# A minibinder for a DUF309 domain-containing protein

The target was a DUF309 domain-containing protein from Calditrichota bacterium.

Target sequence: MGDRYRWSGFMDQREYWHRGLEHLRSGRFFDAHEEWEIPWRKMQGDRRSFWQAMIQWSVGAYHYQNGNLTGCRNLWTKALRRCEEILHRRGSASLSVVEQLREHLRDRLAEVERGENPLPAVLAFARNEVTGEWFDGLIGGL

Starting binder: MSRRRRLSPAERRRVAREIIEALLEYRRIHDAQVAATGEPDLEDPRLGRLFARVDEGRGQLQLNRPESEAMGQALAPSNEAALREVVRRLRALI

Co-folded model of the target and the binder:
């Protein structure tokens, strides 16, 4: 009995997830998206869409870090829209990770609109709320 | 489903060459997009096709797990060392 998510490509999805998360938690937002882009290209459906929202979340933070507020807002708005579309299609009660990212993005966008720095909250969310169980919910729910 | 078929020496050389070409072109396009806009265009169909060719070629050559993982790392624009090493190994098949 092998892994629940058989991986016949370059590396185990879970390993890419953890490496990307380590980068994100350290504020290396561009590096995080690079790790996550590989497994994303082999996904389909709502899983692919949510994984893309994760990538856009990280790259949006990267843009903010570099002073590109327009890039940050654009990507986080797209990521938020993806989360909302998934919840609309599938109902919200069973997709807690999608709801958590949606609420996080809404709060971060509001902060950016008020001229406040959203990065401390991005890091706190990544360190405290995005856990290994989060990955299991993502894979199992989507 | 993994394919278990024997490639001729000429077929292996062709596949290795095609992977090298796809990997370098993938990196060139991806890196140019990042340089121009700060981010890749994830939905660019050229990137999808080139990625698919690299992944298919990995299977055709029946690369082992460490070799496949190295190839995945070579797709990352920030990992020039992985790219260089993978290209070097593939060129040895030619």

All structures and effects on binding were computed, and none was measured experimentally.

## The second helix and nearby contacts

Step 1 made V54M and A76H in the binder. V54, on the second helix, rested against target F10, and loop residue A76 against target E34. The pair was predicted to weaken binding, so the starting design remained the current lead. H76 reached target E34 and E35, but M54 only grazed target F10 and binder L75 lost that ring, which may explain the cost.

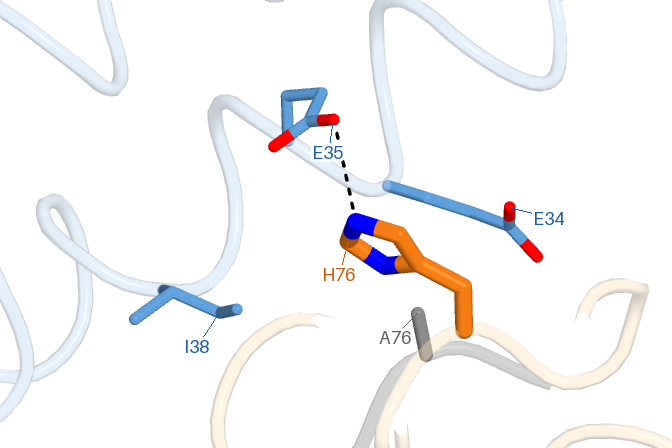
A76H beside target E34, E35 and I38, with the old side chain gray, the new one orange and target residues blue. Dashes in these pictures mark polar contacts in a single prediction; the description keeps to bonds found in a majority of the models.

Step 2 combined R58Y on the second helix with S68D and M71F on the third. R58 lay against target G9 and F10, S68 brushed both, and M71 touched target F10. The modelled hold loosened greatly. No reliable binding arrangement emerged; the added rings may have crowded target F10.

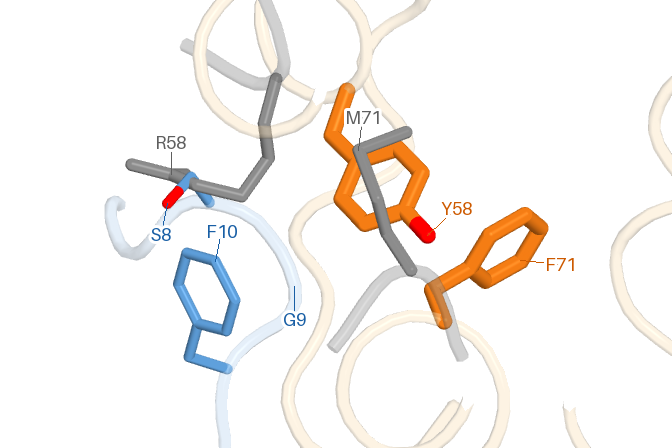
R58Y and M71F near target S8, G9 and F10.

Step 3 paired F51L with R58Q. F51, on the second helix, sat among target F10, I38, R41 and K42, while R58 covered target G9 and F10. Against the current lead, predicted binding was much diminished. The binder could not be placed confidently. Leucine may have underfilled the ring's site, though R58Q could also be responsible.

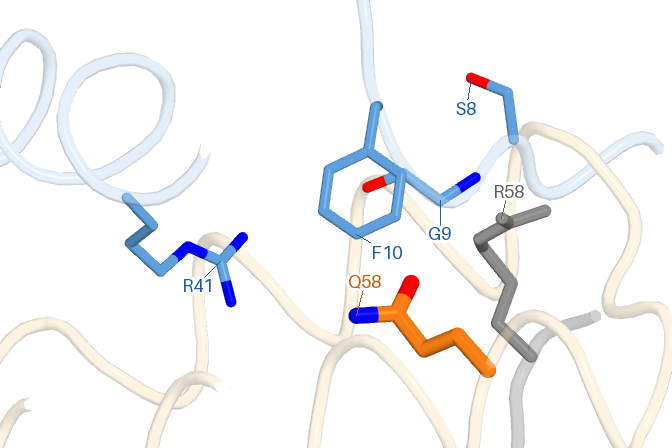
R58Q with target S8, G9, F10 and R41.

Step 4 introduced L42E and Q73N. Loop residue L42 nestled against target E37, W40 and I55; Q73, on the third helix, skimmed target Y16 and R19. The mutations compromised predicted affinity. E42 touched target W40 and Q52, and N73 hydrogen-bonded to target R19, but binder Y26 lost its bond to target E37 and P40 left target H33. A carboxylate probably suited leucine's partly nonpolar site poorly.

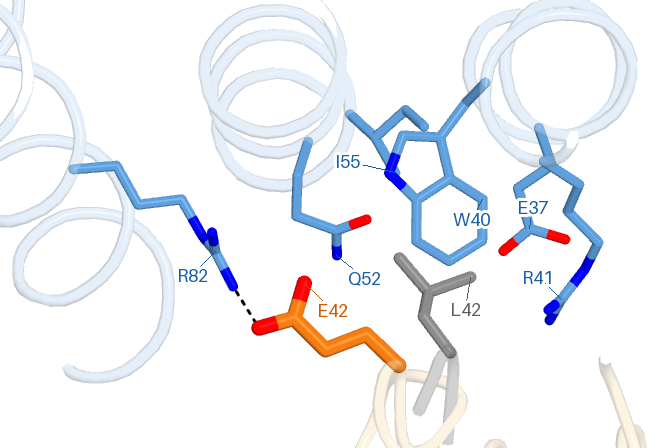
L42E among target E37, W40, R41, Q52, I55 and R82.

## The first and third helices

Step 5 tried H30R and S68M. H30, on the first helix, hydrogen-bonded to target E37, whereas S68 hardly reached target G9 and F10. Adding them was expected to make binding far weaker. The complex had no dependable geometry. Arginine might have been too long here despite its complementary charge.

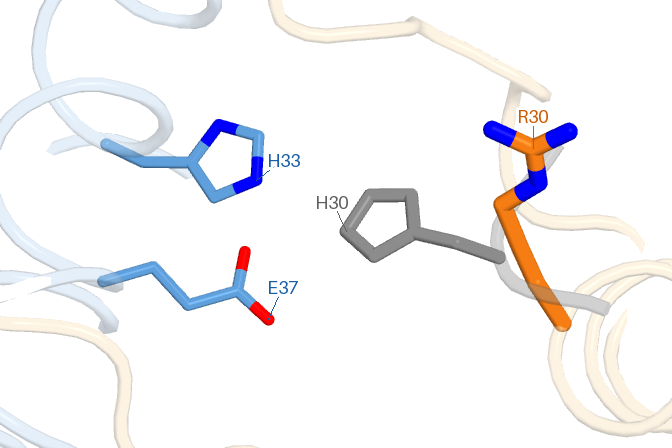
H30R, overlaid on the earlier pose, near target H33 and E37.

Step 6 made S68N and L75R on the third helix, replacing that peripheral serine and a leucine lying against target F10 and I38. The computed grip slackened sharply. No convincing placement was found, plausibly because a charge had entered a hydrophobic contact.

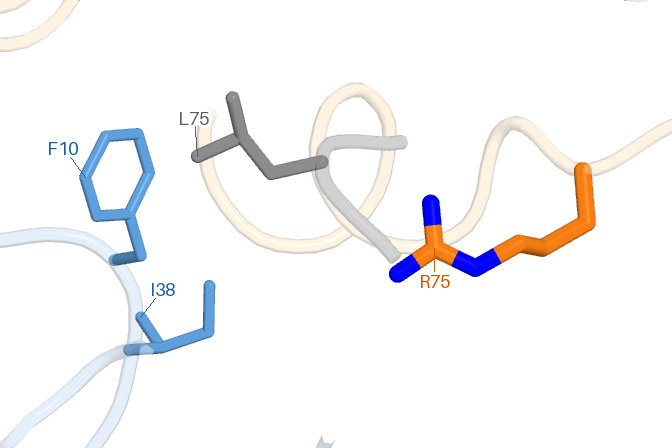
L75R, overlaid on the earlier pose, beside target F10 and I38.

Step 7 brought H30Y and Q73E, altering the histidine bonded to target E37 and the glutamine near target Y16 and R19. Predicted binding fell far below the current lead's, and the pose was again uncertain. Both larger replacements for H30 had fared badly, suggesting limited room, although neither was tested alone.

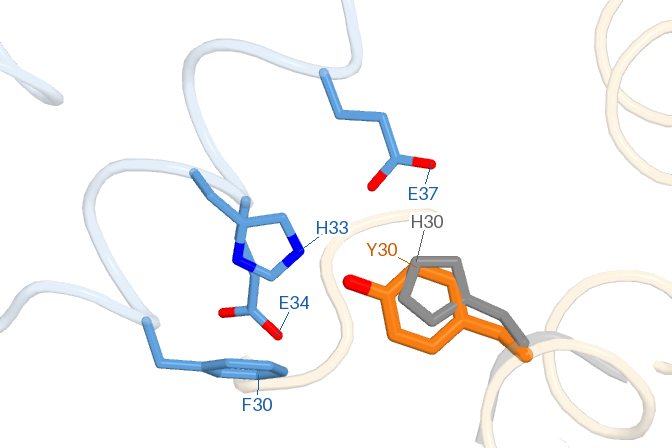
H30Y, overlaid on the earlier pose, with target F30, H33, E34 and E37.

## Loops and charged contacts

Step 8 changed two loops through E39H and A76S. E39 hydrogen-bonded to target H63 and touched the target's L75; A76 leaned on target E34. The mutations boosted predicted affinity, and this design became the current lead. H39 kept the hydrogen bond while packing against target V59 and H63, and S76 bonded to target E34. Either the ring's fit or the new hydroxyl could have helped.

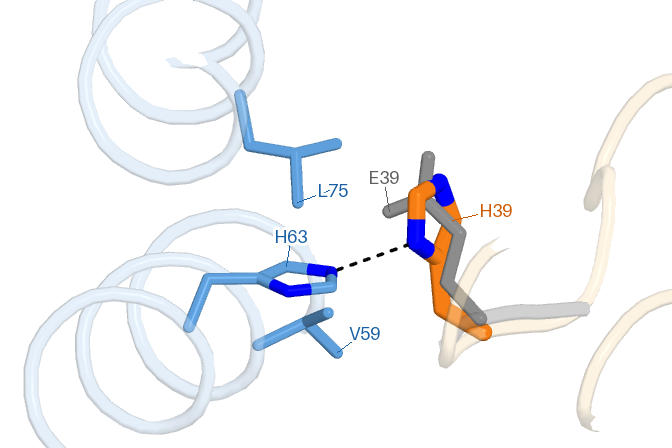
E39H with target V59, H63 and L75.

Step 9 placed E69K and M71Y on the third helix, where E69 touched target M11 and M71 touched target F10. They were predicted to weaken binding greatly. K69 formed a salt bridge with target E15, but Y71 found no lasting contact. The new charge pair apparently could not replace the lost nonpolar packing.

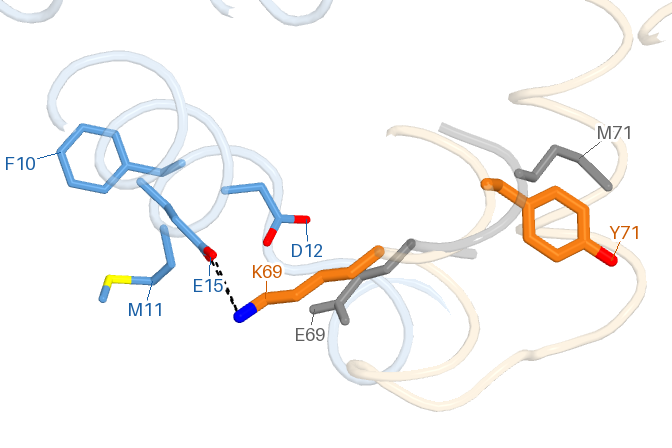
E69K and M71Y near target F10, M11, D12 and E15.

Step 10 combined E43K and D55E. Loop residue E43 hydrogen-bonded to target Q52 and paired with target R82; D55, on the second helix, touched target F10 and paired with target K42. The modelled hold loosened. The binder adopted a different pose, K43 grazing target R73 and E113, and E55 grazing target H63. Reversing the charge opposite target R82 may have driven the shift.

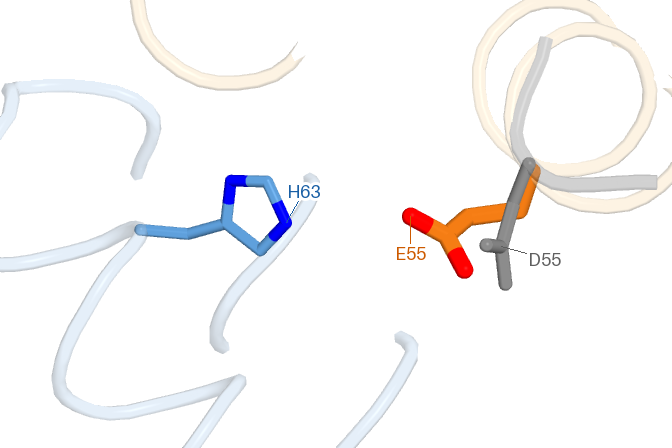
D55E near target H63, with the old binder overlaid on the new pose.

Step 11 made Y26R, F51Q and E69T. Y26, on the first helix, hydrogen-bonded to target E37 and R41, F51 filled the site between target F10, I38, R41 and K42, and E69 touched target M11. Relative to the current lead, predicted binding dropped steeply. No trustworthy pose remained. As in step 3, losing the F51 ring was a plausible but unisolated cause.

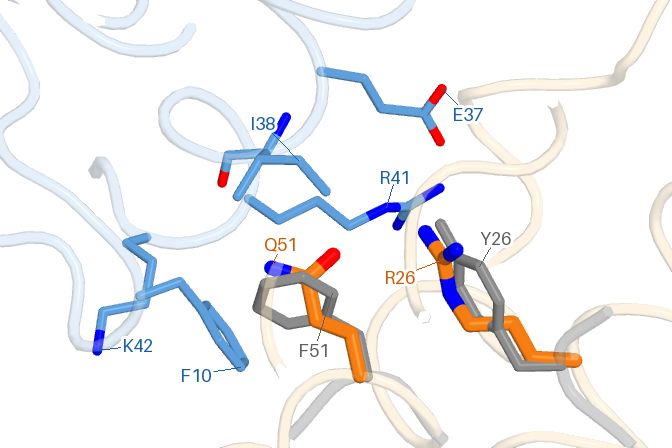
F51Q and Y26R, overlaid on the earlier pose, with target F10, E37, I38, R41 and K42.

## The rim and the scaffold behind it

Step 12 introduced T37R and Q73M. T37, on the first helix, only brushed target H63, and Q73 now had no consistent partner. The mutations raised computed affinity and were carried forward. R37 still only brushed target H63 and M73 made no steady contact, so the contacts did not explain the gain.

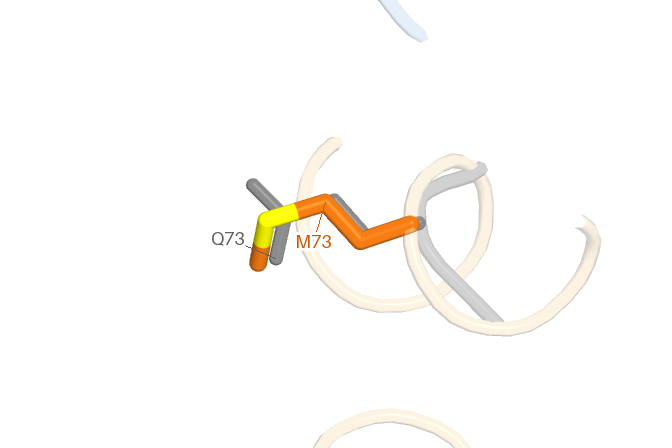
Q73M, with no target residue close enough to draw.

Step 13 tried R37Q, at the edge of target H63, and R58Y, where arginine lay over target G9 and F10 near the like-charged target K42. Adding them was expected to weaken binding. Q37 remained marginal, and Y58 kept target F10 while binder S68 took up target G9. Removing the apparent repulsion brought no net benefit; either arginine may have been useful.

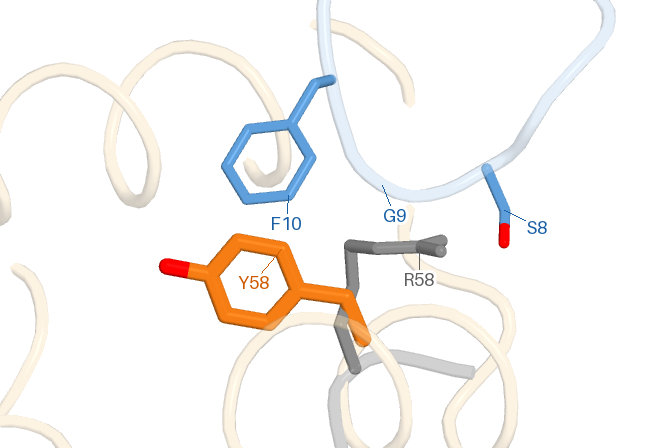
R58Y beside target S8, G9 and F10.

Step 14 made D31R on the first helix, L63V in a loop and L83A on the fourth helix, none at a position steadily touching the target. The predicted hold tightened, and all three joined the current lead. The new side chains also lacked stable target contacts. Binder L42 gained a backbone hydrogen bond to target R41, while L75 lost target I38 and S76 its bond to target E34. The benefit was presumably indirect.

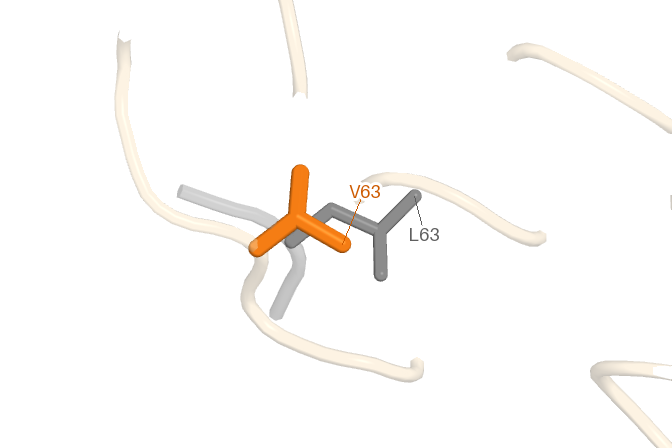
L63V, with no target residue near enough to show.

## The loops facing target E34 and H63

Step 15 paired M71W with S78G. M71 rested on target F10, and loop residue S78 hydrogen-bonded to target E34 through both backbone and side chain. Judged against the current lead, predicted binding diminished. W71 retained target F10, but G78 scarcely met target E34. Binder S76 regained its bond to that glutamate, and S68 lost one to the target G9 backbone. Losing serine's hydrogen bonds and freeing the loop probably contributed.

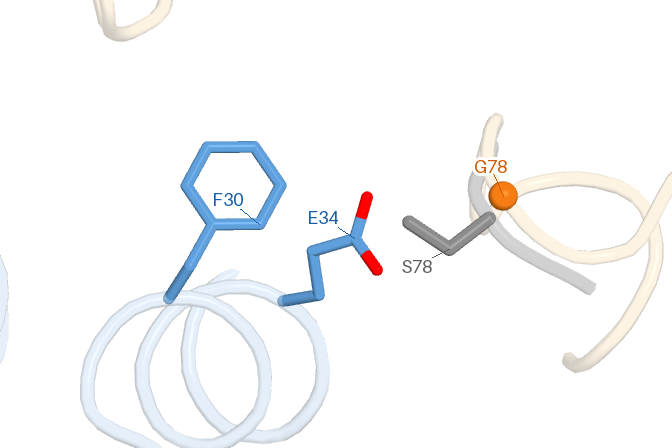
S78G near target F30 and E34.

Step 16 combined H39A and G48D. H39 packed against target V59 and H63 and bonded to the latter; G48, on the second helix, lightly touched target R41. The mutations severely compromised predicted affinity. D48 formed salt bridges with target R41 and R48, and Y26 settled against target R41, but A39 hardly reached the histidine's partners and L42 lost its backbone bond. As in step 9, new charge pairs seemed a poor exchange for packing.

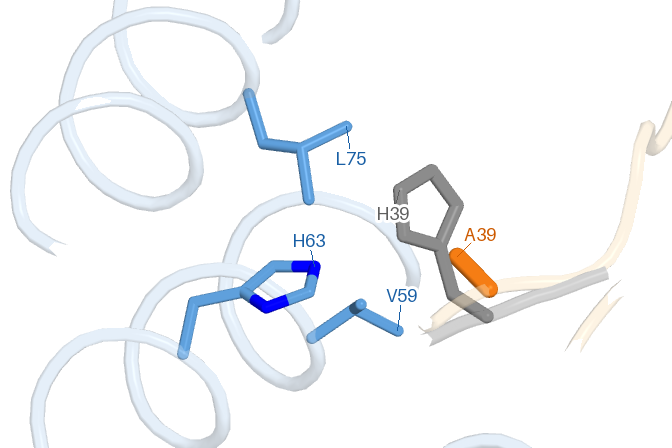
H39A with target V59, H63 and L75.

## The interface as a whole

The best design came from step 14. It carried D31R, T37R, E39H, L63V, Q73M, A76S and L83A, and was predicted to bind far better than the start, with a confidently modelled interface.

Final binder: MSRRRRLSPAERRRVAREIIEALLEYRRIHRAQVAARGHPDLEDPRLGRLFARVDEGRGQLQVNRPESEAMGMALSPSNEAAAREVVRRLRALI

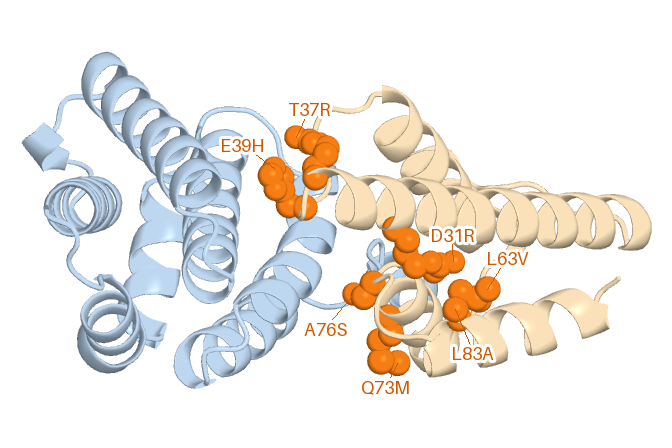
The final complex, with the target pale blue, the binder pale orange and side chains that differ from the start as orange spheres.

The predictions favored nonpolar cover for target F10, supplied by binder F51, V54, M71 and L75, with R58 alongside. They also favored leucine at binder position 42, against target W40 and I55, and histidine at 39, able both to pack and to hydrogen-bond at target H63. Around these, the preferred design kept hydrogen bonds from Y26, H30 and S78 to target R41, E37 and E34, respectively, and acids at 43 and 55 facing target R82 and K42.

The models disfavored variants with charges at binder positions 42 or 75, lysine at 43, larger residues at 30, aromatics at 71, or smaller ones at 39, 51 or 78. New salt bridges did not rescue lost packing, whereas changes outside the main contacts sometimes helped. Because every step combined mutations, each of these single-position preferences remains an inference.